Tuning a minibinder against a hibiscus fructosidase inhibitor

The target is cell wall / vacuolar inhibitor of fructosidase 1 from Hibiscus trionum. The site is a helical surface, which a 76-residue minibinder meets mainly with two helices of its own.

Target sequence: MSLGQLPYESTCKQTPFYDLCVSMLGSDPRGSSATVSELGLIAARSVFATASGTLYQIATLLRSATDPNLKKALSGCVDSYNTITKTDIPAAIEALETNNPKKAVSSAADAANEAQRCEDGFGGKSPVSDNNKMVHDRAVILQSIASLLH

Starting binder: MRVKFPYDDPYEAFAAIYAWLLAHYPGADDKSAMRLFQKFLEVLVELGITEITEEEMQEKFEKIIEEDPELKRVFQ

The two are predicted to dock like this:
């Protein structure tokens, strides 16, 4: 491994979240020798784990919610995060593995949009804003990495 | 291992469980592993589980696999 020449550092410079990207990709031991496609798989797994944790927290909040407007907003978040974990990320991984970068890009973009949609559903006061940002930014990193593939 | 929910960072808890799942079923593709994990998440939510040991995780994964024909075909 060359000084200042880790492959994911160059890739992360092409994302809007350099520090988060370096942290995500550097935490996987395969990241130091990964191809751009393999870096995409690492990012997709990170989105999946973050989205899964957020879904658990949303579901827990929904179980105890009594305000109808809060319940409606949280139910919308359940729908969004089910889309991320059951549809978007599985499709992105399949697309990366089958050399379909356009599908990987669109699947990651949808995951980012779904996290934002959950946030927007609260009309300004979301109990899960930090979670939504964490998922959103990771999905944008995945989208950026997938966009580098030809 | 023992995992608590929510971990101070929900990412940490679910990353640990998912890493355990991948290590325990090393031949499984990501799509199949994620599908199994999603059903596990549904169990955690339904039962209100806030803490789980490795042995309990394995028992729940095995039950989910046995009860799902598609997963049973993949994981046996």
């Amino acid at each position: 491994m060359s000084l200042g020449q880790l492959p994911y550092e160059s890739t992360c410079k092409q994302t809007p979240f350099y520090d988060l990207c370096v942290s995500m990709l550097g935490s996987d031991p395969r990241g130091s020798s990964a191809t751009v496609s393999e870096l995409g798989l690492i990012a997709a797994r990170s989105v999946f784990a973050t989205a899964s944790g957020t879904l658990y927290q949303i579901a827990t909040l929904l179980r105890s919610a009594t305000d109808p407007n809060l319940k409606k907003a949280l139910s919308g978040c359940v729908d969004s995060y089910n889309t991320i974990t059951k549809t978007d990320i599985p499709a992105a991984i399949e697309a990366l593995e089958t050399n379909n970068p356009k599908k990987a890009v669109s699947s990651a973009a949808d995951a980012a949009n779904e996290a934002q949609r959950c946030e927007d559903g609260f009309g300004g006061k979301s109990p899960v804003s930090d979670n939504n940002k964490m998922v959103h930014d990771r999905a944008v990193i995945l989208q950026s990495i997938a966009s580098l593939l030809h | 291992m023992r995992v608590k929910f929510p971990y101070d960072d929900p990412y940490e808890a679910f990353a640990a469980i998912y890493a355990w799942l991948l290590a325990h079923y090393p031949g499984a593709d990501d799509k199949s592993a994620m599908r199994l994990f999603q059903k596990f998440l549904e169990v955690l939510v339904e039962l209100g589980i806030t803490e789980i040991t490795e042995e309990e995780m394995q028992e729940k994964f095995e039950k989910i696999i046995e009860e799902d024909p598609e997963l049973k075909r993949v994981f046996q």

All structures and outcomes here are computed, with no experimental check. Each round mutates the current lead and is compared with it.

1. Pro10Ala + Asp30Glu + Phe37His + Leu44Asp seemingly gives far lower predicted affinity than the starting binder. Originally, Pro10 rests on target Gly53, Asp30 forms a salt bridge with target Arg45, Phe37 covers target Phe48 and Ser52, and Leu44 touches target Tyr56. The variant has no reliable placement, though putting polar groups into two hydrophobic contacts is a plausible cause.

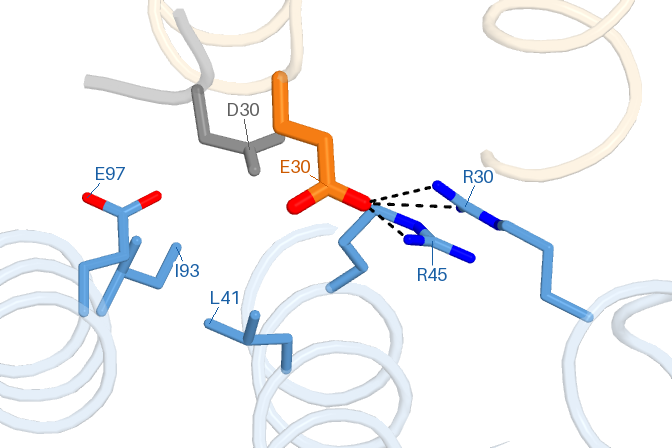
Asp30Glu near target Arg45, Ile93 and Glu97, with the old side chain gray, the new one orange and target residues blue. Only one of the repeated predictions is pictured each time, with dashes for its possible hydrogen bonds; the text counts only contacts that most of the models share.

2. What Phe5Thr + Tyr18Thr does to predicted binding is weaken it greatly. The rings on the binder's strand and first helix lie against target Tyr56 and Phe48, respectively. Neither threonine holds a contact, probably for lack of reach, and the binder shifts, pulling its Phe14 off target Gly53 and Tyr56.

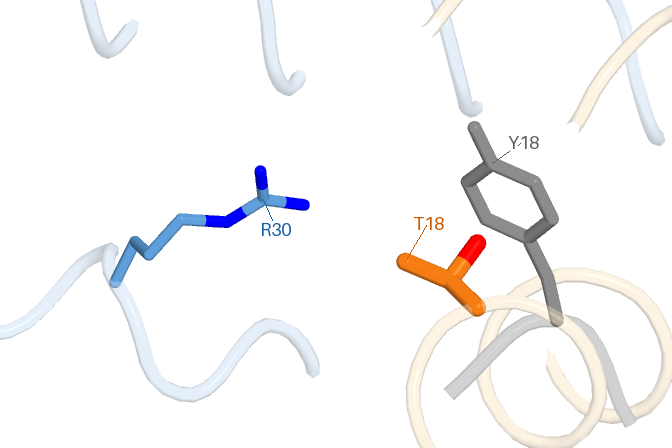
Tyr18Thr near target Arg30, with the old binder laid onto the new pose.

3. Ala15Leu + Tyr18Ile + Glu42Lys + Glu46Lys produces weaker modelled binding. Ile18 loses target Phe48, and the binder slides so that Leu15 meets target Asp28. On the second helix, Lys42 brings a positive charge near target Lys86, which may repel it.

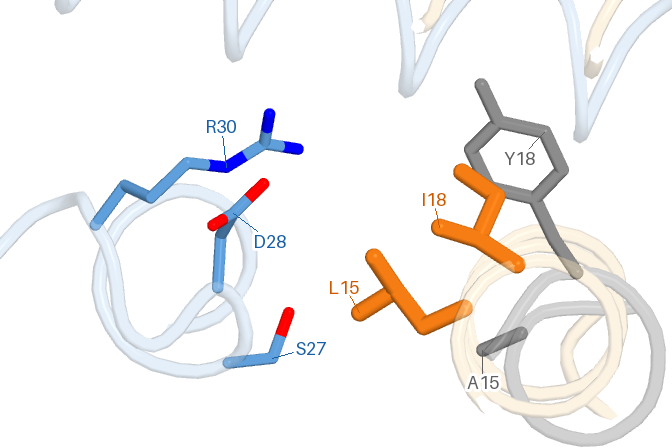
Ala15Leu + Tyr18Ile near target Ser27, Asp28 and Arg30, with the old binder overlaid on the new pose.

4. In this model, Pro6Tyr + Pro10Asn + Met34Lys + Phe37Leu appears to leave the binder much worse at binding, with no dependable pose. The lead's Met34 nestles among target Phe48, Pro90 and Ile93, beside Phe37. Adding charge while shrinking the neighboring side chain could spoil that greasy patch.

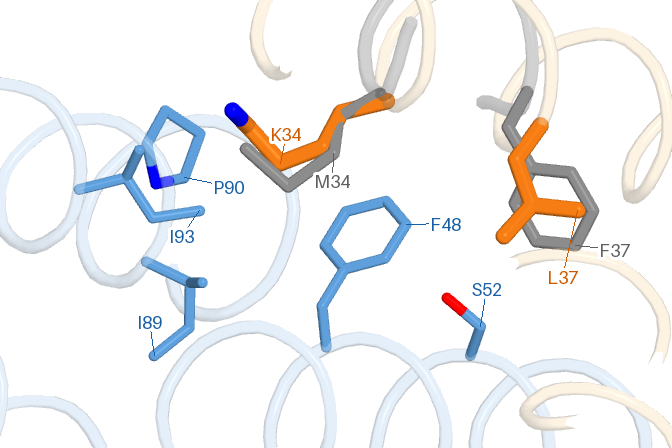
Met34Lys + Phe37Leu with target Phe48, Ser52, Pro90 and Ile93.

5. The Phe14Tyr + Asp30Pro + Met34Gln + Phe37Arg variant has far lower predicted affinity, and its position is uncertain. The lead's Phe14 spans target Ser52, Gly53 and Tyr56, where the glycine leaves room for a ring. The mutations make three nonpolar contacts more polar and remove the acid facing target Arg45, so blame cannot be assigned.

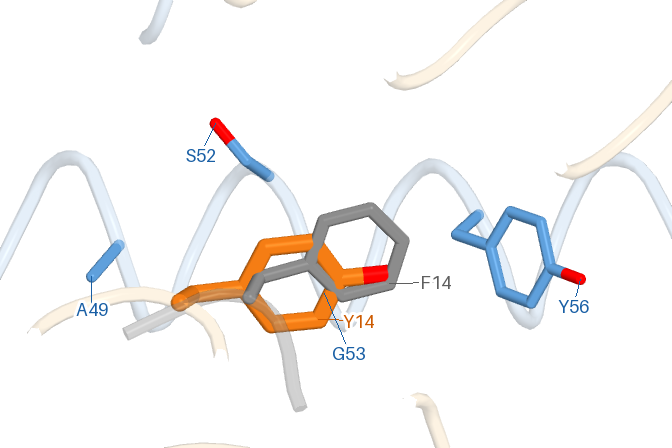
Phe14Tyr with target Ser52, Gly53 and Tyr56.

6. Tyr11Pro strengthens predicted binding and becomes the current lead. The tyrosine touches target Ser46 and Thr50, whereas proline meets Thr50 and Asn131. Binder Tyr7 also gains target Leu61, and binder Tyr18 gains target Ala49. A compact, rigid residue probably lets the first helix sit more snugly.

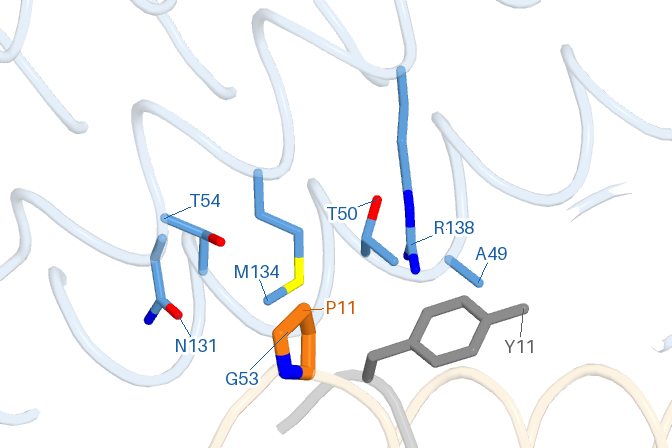
Tyr11Pro with target Thr50, Gly53 and Asn131.

7. What Phe5Leu + Phe14Tyr + Leu41Arg + Glu42Tyr produces is much weaker computed binding. Leu5 only grazes target Tyr56, but Tyr14 keeps the old contacts and Arg41 still lies against target Leu55 and Tyr56. The cost may come from burying a hydroxyl and a charge where plain hydrocarbon fits.

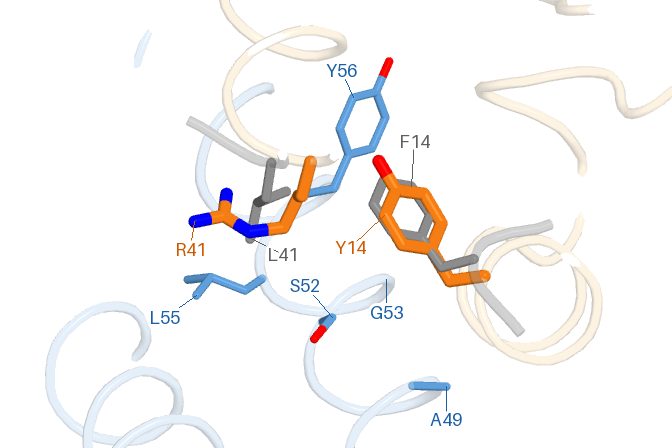
Phe14Tyr + Leu41Arg with target Ser52, Gly53, Leu55 and Tyr56.

8. Ala16Gly appears to leave the binder about as good at binding in the model, and is not kept. This first-helix position makes no lasting contact with the target as either residue.

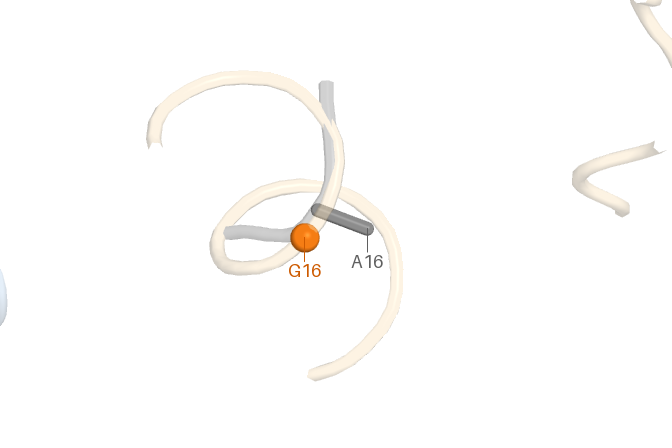
Ala16Gly, with no target residue close enough to draw.

9. With Phe14Arg + Tyr18Phe + Leu41Gln + Thr50Gln, predicted affinity is far lower and no trustworthy pose emerges. In the lead, Phe14 and Leu41 both press on target Tyr56 from different helices. Making both polar seems likelier to hurt than removing the hydroxyl at binder position 18, though none is tested alone.

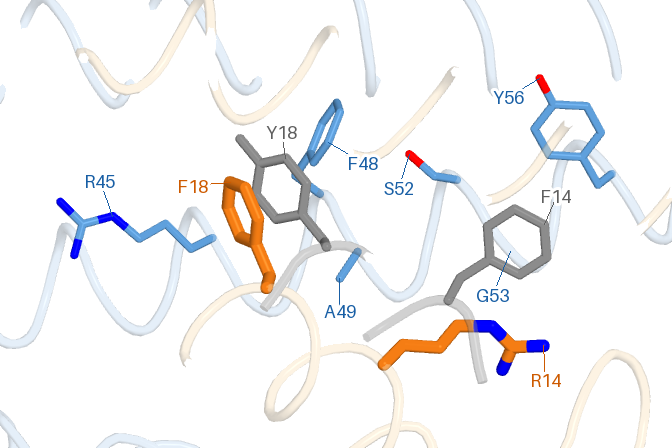
Phe14Arg + Tyr18Phe with target Phe48, Ser52, Gly53 and Tyr56.

10. Ala15Arg + Val43Thr strengthens modelled binding, and both carry forward. Alanine hardly reaches target Ala49, while arginine lies against Ala49 and Arg138 and hydrogen-bonds to target Thr50. That apparently outweighs the nearby like charge. Binder position 43 stays off the interface, making Arg15 the likelier contributor.

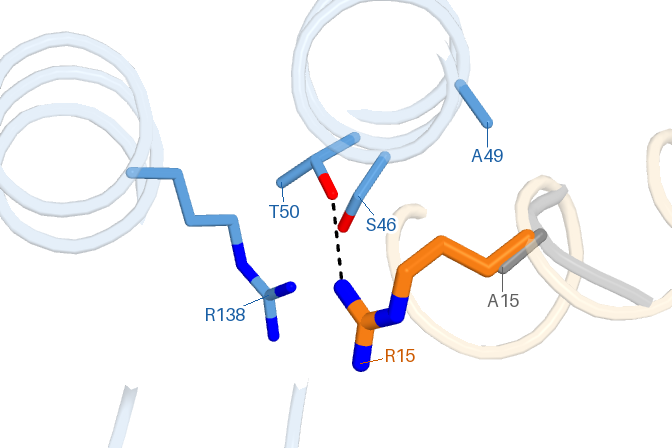
Ala15Arg with target Ala49, Thr50 and Arg138.

11. Leu22Gln + Met34Val + Gly48Tyr + Ile49Phe produces much weaker predicted binding. Gln22 picks up target Arg45, but the short Val34 keeps only target Phe48, losing Pro90 and Ile93. The binder's loop also loses its backbone hydrogen bond from position 49 to target Tyr56, perhaps because replacing the adjacent glycine reshapes it.

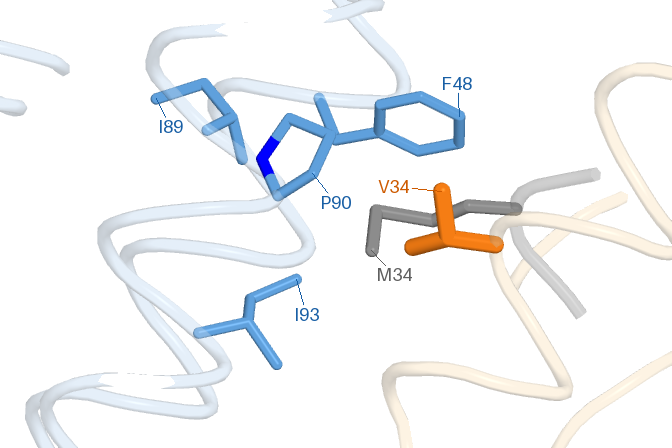
Met34Val with target Phe48, Pro90 and Ile93.

12. In this model, Tyr7Phe + Trp20Phe + Met34Glu + Gln38Asn leaves binding about the same, so the lead stands. Phe7 takes over target Tyr56 from binder Phe5. Asn38 gives up a hydrogen bond to the backbone of target Thr85 but touches Lys86. Glu34 retains target Phe48 and Pro90, so position 34 can accept a charge, at least in this company.

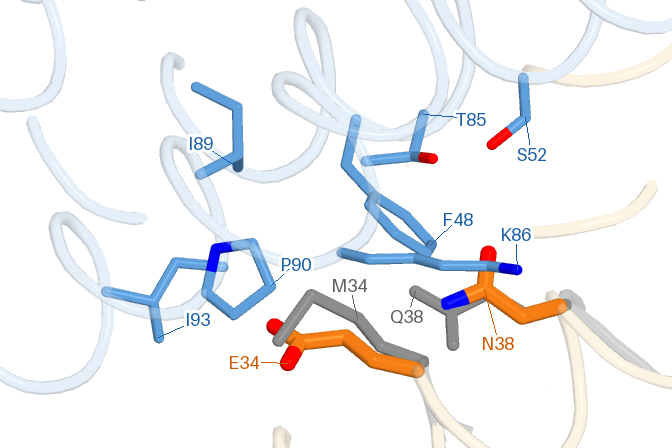
Met34Glu + Gln38Asn with target Phe48, Thr85, Lys86 and Pro90.

13. Seemingly, Phe5Tyr + Tyr7Phe + Gln38Leu + Leu47Glu has higher predicted affinity, and all four enter the current lead. Phe7 again replaces binder residue 5 against target Tyr56, and Glu47 makes no steady contact. Leu38 trades glutamine's hydrogen bond for packing against target Phe48, Thr85 and Lys86. That nonpolar fit may explain the gain, but it is not isolated.

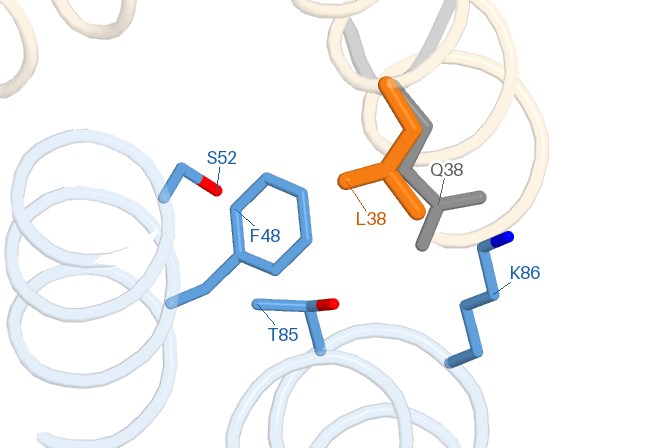
Gln38Leu with target Phe48, Thr85 and Lys86.

14. What Arg15Lys + Leu44Phe does to computed binding is weaken it sharply. Lysine loses the hydrogen bond to target Thr50 and the packing against target Arg138, yet stays near that positive charge, suggesting that arginine's flat, hydrogen-bonding tip matters. Phe44 still touches target Tyr56, though its bulk could also contribute.

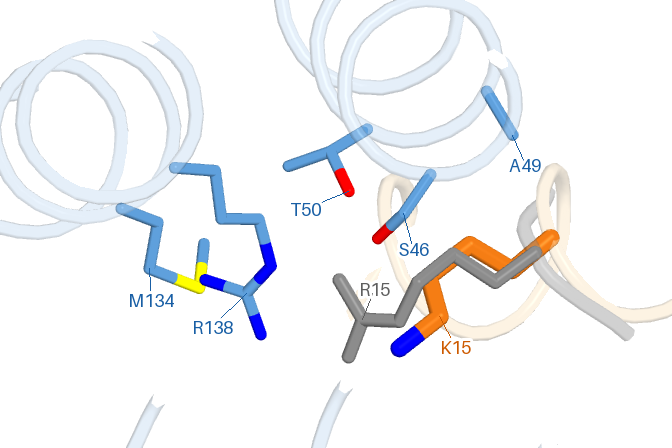
Arg15Lys with target Ala49, Thr50 and Arg138.

15. Pro10Thr + Phe14Leu + Arg15Lys + Leu22Trp yields far weaker predicted binding. The first helix loses contacts along its length: Thr10 with target Gln57, Leu14 with target Ser52, and Lys15 with target Thr50 and Arg138. A new salt bridge from binder Glu42 to target Lys86 evidently does not compensate.

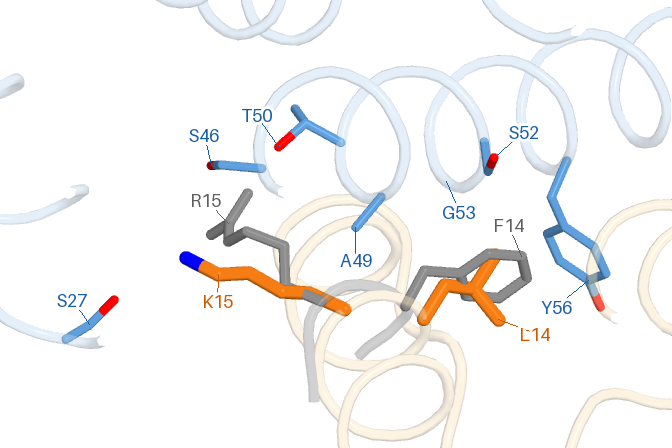
Arg15Lys + Phe14Leu with target Ala49, Thr50, Ser52 and Tyr56.

16. Pro11Ala + Phe14Trp + Tyr18Trp + Glu42Leu appears to leave the binder much worse at binding in the model. Ala11 lets go of target Thr50 and Gly53, Trp14 moves to target Phe48 and Ala49, and Trp18 holds no contact. The larger rings probably cannot fit the original arrangement.

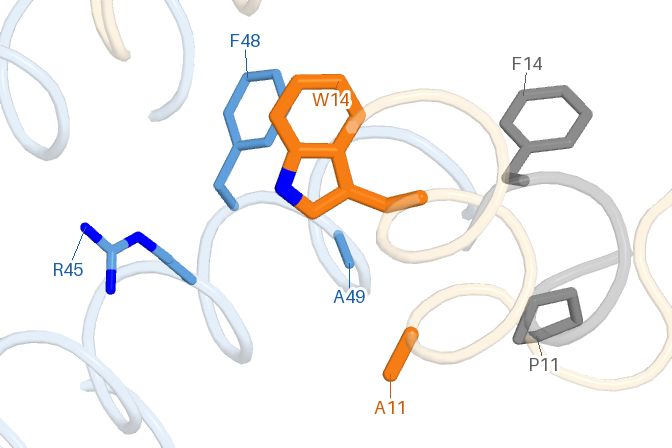
Phe14Trp + Pro11Ala near target Arg45, Phe48 and Ala49, with the old binder laid onto the new pose.

The best design is the round 13 lead, carrying Phe5Tyr + Tyr7Phe + Tyr11Pro + Ala15Arg + Gln38Leu + Val43Thr + Leu47Glu. It is predicted to bind far better than the start, with a confidently modelled interface.

Final binder: MRVKYPFDDPPEAFRAIYAWLLAHYPGADDKSAMRLFLKFLETLVEEGITEITEEEMQEKFEKIIEEDPELKRVFQ

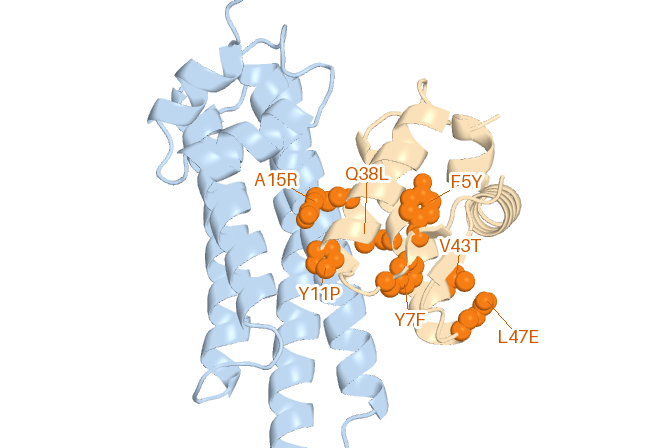
The final complex, with the target pale blue, the binder pale orange and side chains that differ from the start as orange spheres.

So what does this target want? The predictions favor closely fitted, largely nonpolar cover from target Phe48 to Tyr56. On the binder's first helix, that means compact prolines at 10 and 11 over target Gly53, phenylalanine at 14 and tyrosine at 18, with arginine at 15 reaching target Thr50. On the second helix, it means Phe37 and Leu38 against target Phe48, a long side chain such as Met34 toward target Pro90, and Asp30 paired with target Arg45. Binder Phe7, Leu41, Leu44 and Val45 gather around target Leu55 and Tyr56, alongside a hydrogen bond from the backbone of binder Ile49.

The predictions disfavor polar replacements at binder positions 14, 37 and 41, smaller or bulkier substitutes at 14 and 18, and lysine at 15. Those warnings come from combined mutations, so each is an inference about the individual position.